The target was a bacterial aspartyl protease, or possibly one domain of it: MRIYKVQRIGGLMIVKAYLKGPEAIAYPKLLIDTGSTYTIIAQEILESIGCSPALAEERKRIVTASGYEMLPVVKVQRFSCLGCSVENGHVLAHTFPFGTYVDGLLGMDFLQRFLIDIRPFSGEVILRCETGKKKN

The starting design was a 64-residue minibinder: SMSFEEMDQEYGEAFMPELVEEAKEKGKSDAAIKAVVQNLARQNPEISKEYGEYLINKLKKALA

Backbone model:
Amino acid sequence: MRIYKVQRIGGLMIVKAYLKGPEAIAYPKLLIDTGSTYTIIAQEILESIGCSPALAEERKRIVTASGYEMLPVVKVQRFSCLGCSVENGHVLAHTFPFGTYVDGLLGMDFLQRFLIDIRPFSGEVILRCETGKKKN
Amino acid sequence: SMSFEEMDQEYGEAFMPELVEEAKEKGKSDAAIKAVVQNLARQNPEISKEYGEYLINKLKKALA
Repeated sequence: MRIYKVQRIGGLMIVKAYLKGPEAIAYPKLLIDTGSTYTIIAQEILESIGCSPALAEERKRIVTASGYEMLPVVKVQRFSCLGCSVENGHVLAHTFPFGTYVDGLLGMDFLQRFLIDIRPFSGEVILRCETGKKKN
Repeated sequence: SMSFEEMDQEYGEAFMPELVEEAKEKGKSDAAIKAVVQNLARQNPEISKEYGEYLINKLKKALA
């Protein structure tokens, strides 16, 4: 069991992540978003680490308030958040509105690996990995 | 206004595996260790100078 204290801004729960590409490492601020199927990272962050969304060969559909969009799937060398890391991971790239505080969304594709207890009042996220889930 | 303990939970404890791997890739020298921590601190302004020095020493010990 691990307890993470999260940044709270206007009731939103925000965590720092680690994102490694060929050219650099970034520490994006991500909104914990159980309403998002995918983890989505700001395009300028991905470009800054050498991960070009323009070269993506795959896209995925997301549903937004204005309809739907097809977003490029971008490979990253390592993605780490909430004490869990993924080598050679995939995230979606998106352009966020100017003035947006967060650098992306931590979606259910990442969050589904945990038993999660979210405590907004205290700003805590308690994570449990299922015992014996590690393949060895 | 983050305490040392809070900074360590947010950064030192949370990202130690990544910091270790980055320092290993850069050759594990004192210069490499400082560069890894400086990049973290540059992107996270709440990290104090004092905590940055603590984290350098913590990373050195993790690599020993």

The site lay mostly on target strands and included the basic residues K16, K20 and R78 and the aromatics Y18 and Y27. From the binder's first helix, Y11 hydrogen-bonded to K16, F15 rested against K16, A17, Y18 and Y27, and E18, E22 and E25 formed salt bridges with R78 or K20. From its second helix, L40 and Q43 met target Y27, and binder loop residues N44 and E46 reached K16.

Every structure and outcome here was computed, and no affinity was measured. Each round was compared with the parent sequence, meaning the best design up to that point.

## Round 1: positions 14 and 40

The binder received A to Q at position 14 and L to M at position 40. A14 had only grazed target R2, while L40 had packed against target Y27.

The pair was predicted to bind better and became the parent sequence. Q14 hydrogen-bonded to the backbone of target L82 and G83, and M40 kept the Y27 contact, although binder E22 lost its salt bridge with K20. Glutamine's longer, polar side chain plausibly helped, but neither substitution was tested alone.

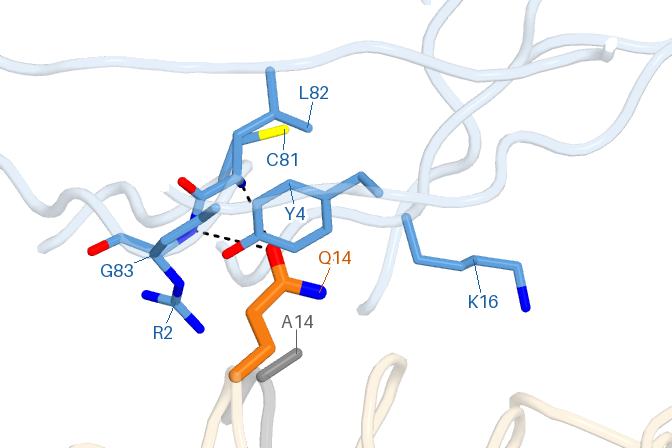
A to Q at position 14, with the old side chain gray, the new one orange, and target residues including R2, L82 and G83 blue. Only one of the repeated predictions is pictured each time, with dashes for its possible hydrogen bonds; the description keeps to bonds found in a majority of the models.

## Round 2: position 40

Next came M to Q at position 40, where methionine lay against target Y27.

Predicted binding fell sharply, and the model could not place the binder with confidence. Glutamine is close to methionine in size but polar, which suggests that the contact with this ring needed a hydrophobic side chain.

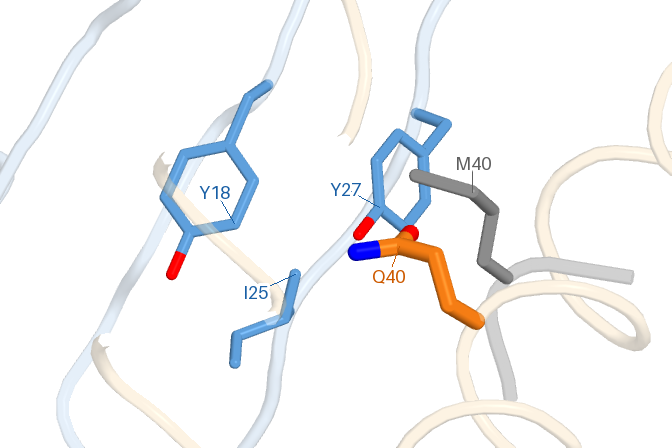
M to Q at position 40, laid onto the earlier design's pose, with target Y18, I25 and Y27.

## Round 3: position 11

The substitution was Y to D at position 11. The tyrosine had hydrogen-bonded to target K16.

The variant was far less likely to bind, by the model, and had no reliable pose. An acid might seem a natural partner for lysine, but aspartate probably lacked the reach and bulk of tyrosine.

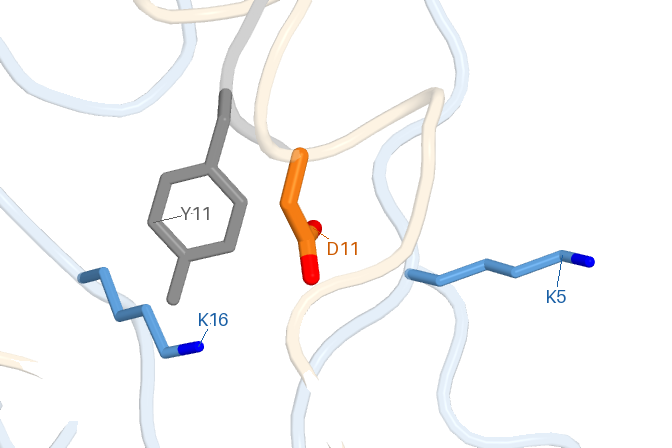
Y to D at position 11, with target K5 and K16.

## Round 4: positions 13 and 18

This round combined E to W at position 13 with E to L at position 18. Binder E13 had no stable target contact. E18 had packed against target Y18, R78 and S80, forming a salt bridge with R78 and a hydrogen bond with S80.

The pair was predicted to bind much worse, and its placement was uncertain. Leucine can make neither polar interaction, a likely cost, though the tryptophan may also have contributed.

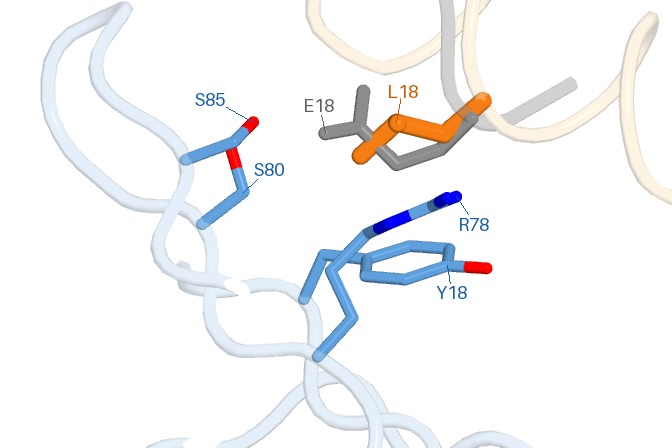
E to L at position 18, with target Y18, R78, S80 and S85.

## Round 5: positions 15 and 19

F to W at position 15 came with L to K at position 19. F15 had nestled against target A17, Y18 and Y27, and L19 had brushed Y27.

Together they were predicted to diminish binding greatly, leaving no dependable pose. Tryptophan may have been too large for the space, or lysine may have put a charge at a hydrophobic edge.

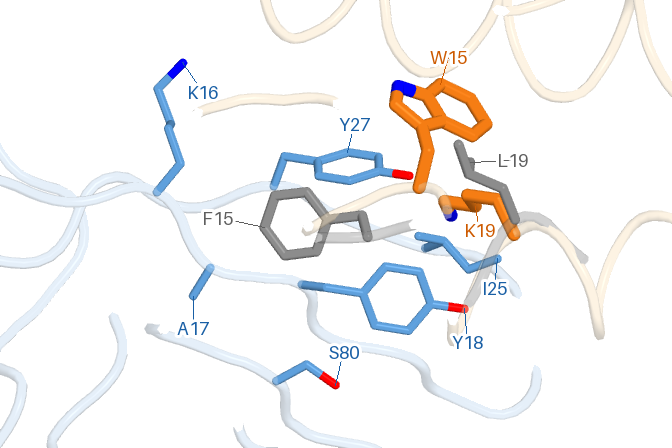
F to W at position 15 and L to K at position 19, laid onto the earlier design's pose, with target A17, Y18 and Y27 among the residues drawn.

## Round 6: positions 11 and 14

The substitutions were Y to F at position 11 and Q to K at position 14. Y11 had hydrogen-bonded to target K16, and Q14 to the backbone of L82 and G83.

This design was predicted to bind worse. F11 hardly reached K16, and K14 lay against target Y4 without the backbone bonds. Binder Q9 also lost a hydrogen bond to the target I3 backbone, and E10 its packing against K16. The missing hydrogen bonds offered a likely explanation, though the two substitutions could not be separated.

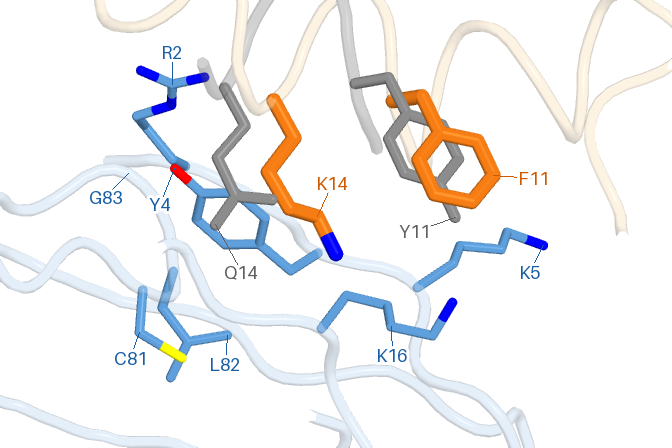
Y to F at position 11 and Q to K at position 14, with target residues including Y4, K16, L82 and G83.

## Round 7: position 18

The substitution was E to D at position 18, where glutamate had engaged target Y18, R78 and S80.

The shorter acid was predicted to boost binding, and this design became the parent sequence. D18 kept the R78 salt bridge, the S80 hydrogen bond and the packing against Y18. It no longer packed against R78 or S80, binder Q14 lost its bond to G83, and E22 its packing against Y18. The contacts alone did not explain the gain, but aspartate may have held the same polar partners with less flexibility to give up.

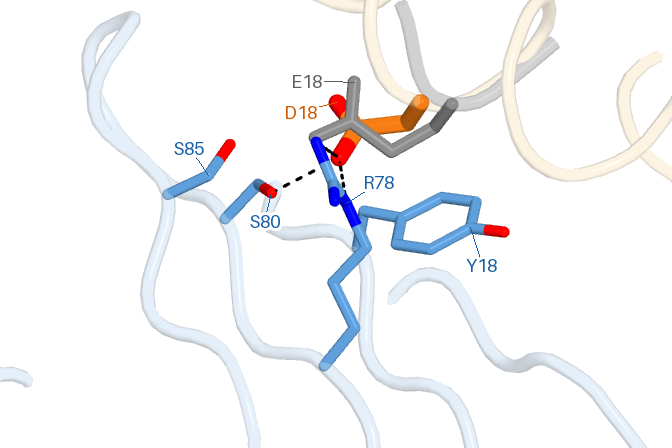
E to D at position 18, with target Y18, R78, S80 and S85.

## Round 8: positions 13 and 59

E to R at position 13 was paired with L to I at position 59. E13 had skimmed target R2, while L59, in the binder's third helix, had no lasting target contact.

The model rated the pair less likely to bind. Neither new residue held a target contact, so the interface gave no clear reason. A beta-branched isoleucine might have disturbed the binder's own helix.

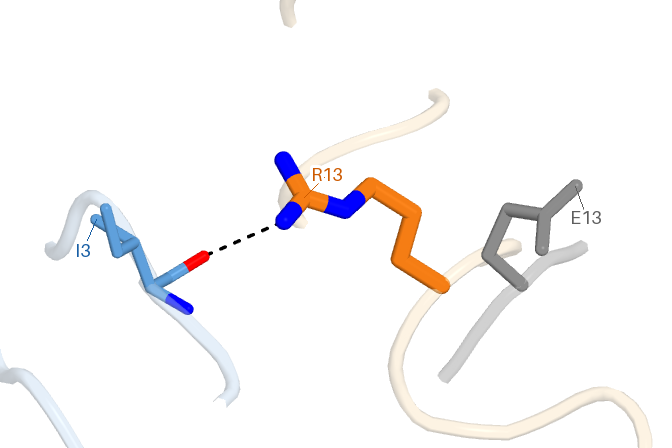
E to R at position 13, with target I3.

## Round 9: positions 8 and 13

Here D to Q at position 8 accompanied E to R at position 13. D8 had made no steady contact, and E13 only a faint one with target R2.

Predicted binding was worse. Neither replacement engaged the target, and binder Q9 lost its bond to the I3 backbone. Removing acids may have weakened the attraction to a site rich in basic residues.

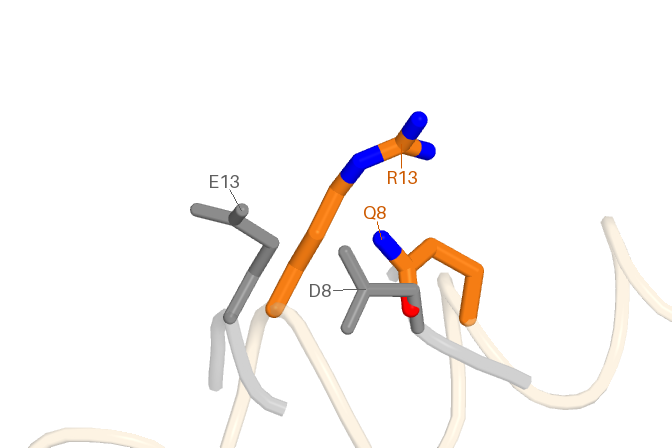
D to Q at position 8 and E to R at position 13, with no target residue close enough to draw.

## Round 10: positions 13 and 36

E to R at position 13 now came with V to T at position 36. E13 had been at the fringe of target R2, and V36 had no regular target partner.

Predicted binding stayed about the same, and the parent sequence was retained. Neither new residue settled against the target. Arginine at 13 was therefore tolerated in this pairing, hinting that its partners mattered more in rounds 8 and 9.

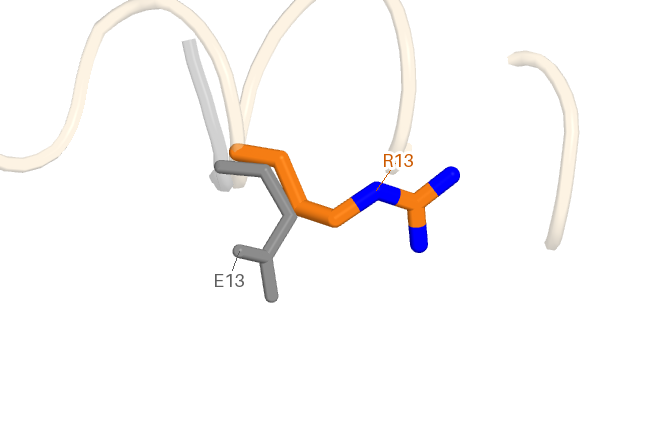
E to R at position 13, with no target residue near enough to show.

## Round 11: position 8

D to Q at position 8 was made alone, at a residue with no persistent target contact.

It was predicted to diminish binding, so it could have accounted for round 9. Q8 made no steady contact either, leaving the cause unclear. Longer-range electrostatics or an effect on the binder's helix were possibilities.

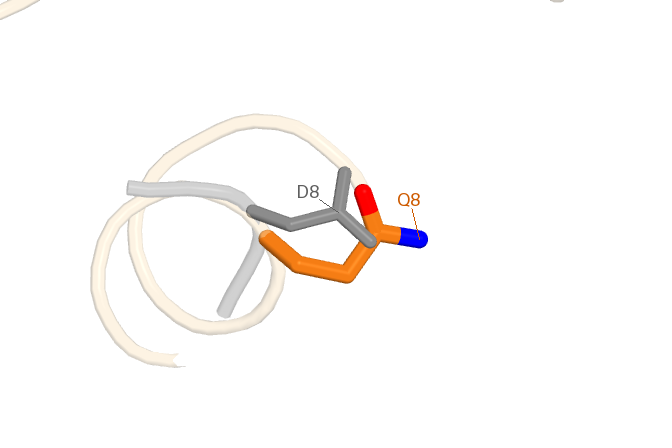
D to Q at position 8, with no target residue in drawing range.

## Round 12: position 21

The substitution was E to A at position 21, where glutamate had lightly touched target R78.

The model saw essentially no change in binding, and the parent sequence stood. A21 was just as marginal to R78, suggesting that this acid, which had formed no salt bridge there, contributed little.

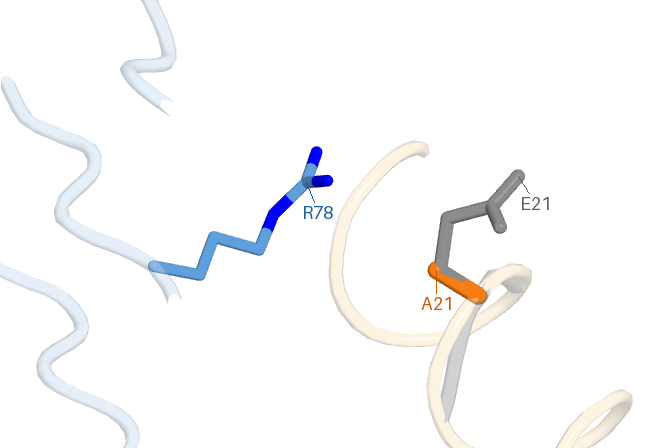
E to A at position 21, with target R78.

## Round 13: positions 17 and 46

P to W at position 17 was combined with E to D at position 46. P17 had grazed target R78, and E46 had formed a salt bridge with K16.

The variant was predicted to bind worse. W17 merely brushed target R78, S85 and E87, and D46 lost the salt bridge. Binder E22 gained packing against Y18 and K20 and a bridge to K20, which evidently did not compensate. Aspartate may have been too short here, although tryptophan could have shared the blame.

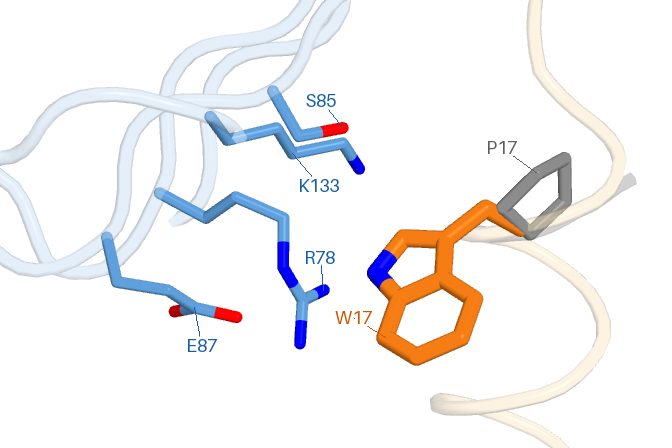
P to W at position 17, with target R78, S85, E87 and K133.

## Round 14: position 48

Next was S to T at position 48, a binder loop residue without a stable target contact.

The design was about as likely to bind as before, by the model, and was not carried forward. T48 also stayed off the target, so its extra methyl group probably mattered little.

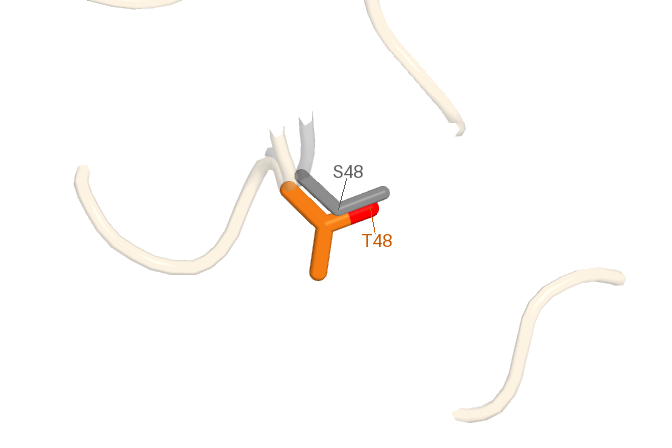
S to T at position 48, with no target residue close enough to draw.

## Round 15: positions 13 and 40

This round joined E to P at position 13 and M to V at position 40. E13 had glanced off target R2, and M40 had packed against Y27.

The pair was predicted to bind far worse. Both contacts persisted, though binder Q9 lost its bond to the I3 backbone, so contacts poorly explained so large a drop. Proline may have distorted the first helix, or the shorter valine may have fitted Y27 less well.

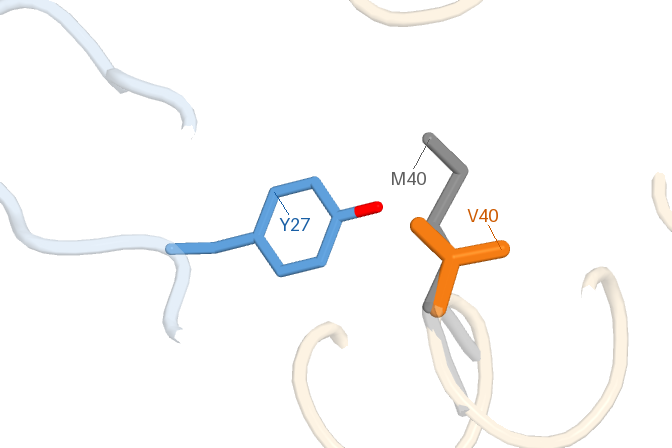
M to V at position 40, with target Y27.

## Round 16: position 5

The substitution was E to K at position 5, which had no consistent target contact.

Predicted binding was roughly unchanged, and the parent sequence remained. K5 stayed off the target, while binder D18 gained packing against R78 and Q9 lost its bond to I3. Neither that bond nor the binder's overall charge therefore seemed decisive alone.

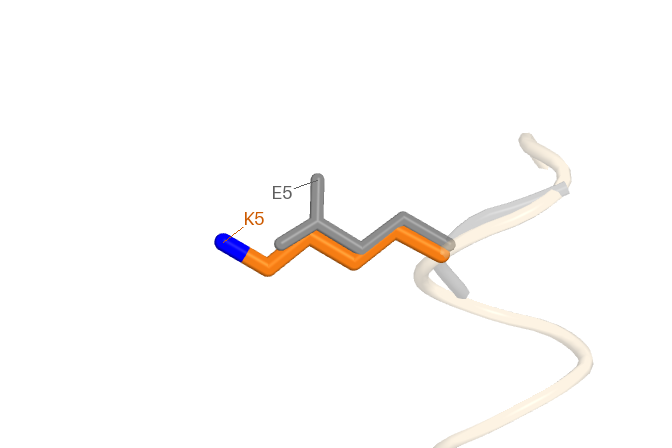
E to K at position 5, with no target residue near enough to show.

## Round 17: positions 15 and 17

F to Y at position 15 came with P to V at position 17. F15 had sat against target A17, Y18 and Y27, and P17 had barely reached R78.

The model found this variant much less likely to bind and gave no trustworthy pose. As in round 5, a snug space may have resisted a larger, more polar ring, but replacing the proline could also have reshaped the helix.

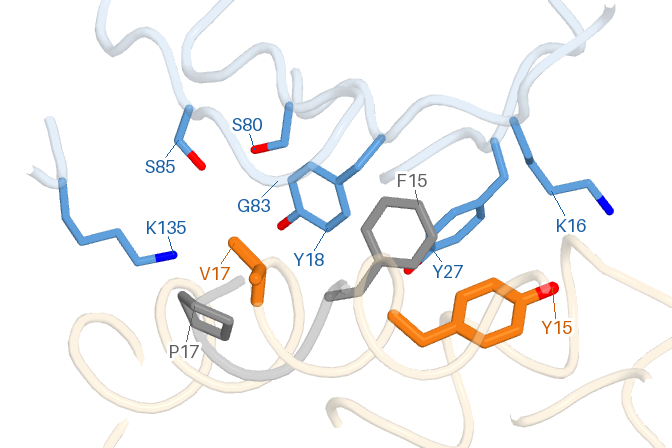
F to Y at position 15 and P to V at position 17, with target residues including K16, Y18 and Y27.

## Round 18: position 18

The substitution was D to Q at position 18. Aspartate had packed against target Y18, paired with R78 and hydrogen-bonded to S80.

Glutamine was predicted to bind worse. It lay against Y18 and S80 but made neither the salt bridge nor the hydrogen bond. Together with rounds 4 and 7, this pointed to a need for negative charge here.

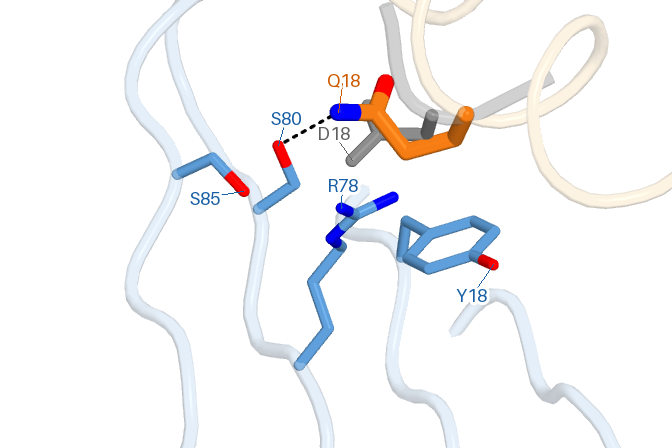
D to Q at position 18, with target Y18, R78, S80 and S85.

## Round 19: positions 43 and 44

Q to R at position 43 was paired with N to D at position 44. Q43 had hydrogen-bonded to the backbone of target I25 and Y27 and packed against Y27. N44 had hydrogen-bonded to K16.

The combination was predicted to diminish binding severely. R43 held no target contact. D44 formed a salt bridge with K16, but binder E46 lost its own, while E22 gained packing against Y18. One bridge had apparently replaced another, making the loss of Q43's backbone bonds the likelier cost, though neither substitution was isolated.

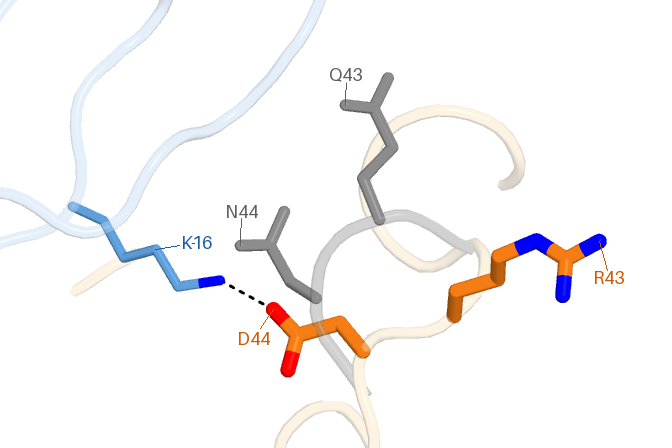
Q to R at position 43 and N to D at position 44, with the old binder laid onto the new pose and target K16 drawn.

## What the predictions favored

The best design came from round 7 and carried A to Q at position 14, E to D at position 18 and L to M at position 40. It was predicted to bind better than the start, with a confidently modelled interface: SMSFEEMDQEYGEQFMPDLVEEAKEKGKSDAAIKAVVQNMARQNPEISKEYGEYLINKLKKALA

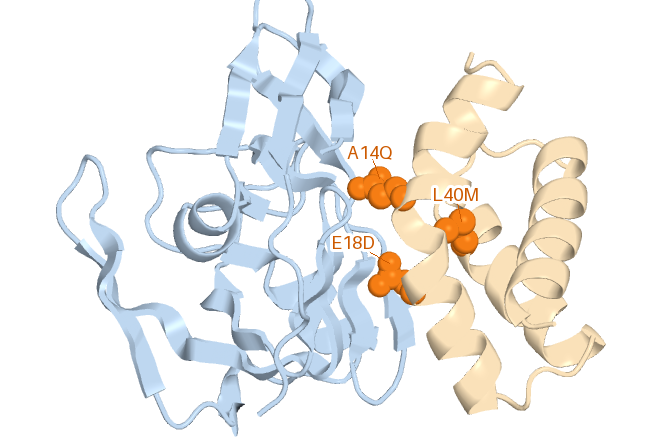
The final complex, with the target pale blue, the binder pale orange and the side chains that differ from the start as orange spheres.

Single substitutions gave the clearest guidance. The predictions favored an acid at binder position 18, preferably aspartate, facing target R78 and S80. They also favored hydrophobic methionine over glutamine at 40 against Y27, tyrosine over aspartate at 11 beside K16, and, for unclear reasons, keeping D8.

Paired substitutions more tentatively supported phenylalanine at binder position 15 against target Y18 and Y27, glutamines at 14 and 43 to bond with the target backbone, and glutamate at 46 to reach K16. Binder Q9, E22, E25 and N44 added polar contacts with target I3, Y18, K20 and K16, respectively, while positions 5, 21 and 48 tolerated the changes tried.

Overall, the predictions favored a close-fitting hydrophobic center ringed by polar groups of the right reach. They argued against neutralizing position 18 or making 40 polar and, less certainly, against enlarging the ring at 15, giving up the backbone hydrogen bonds of Q43, or putting proline at 13.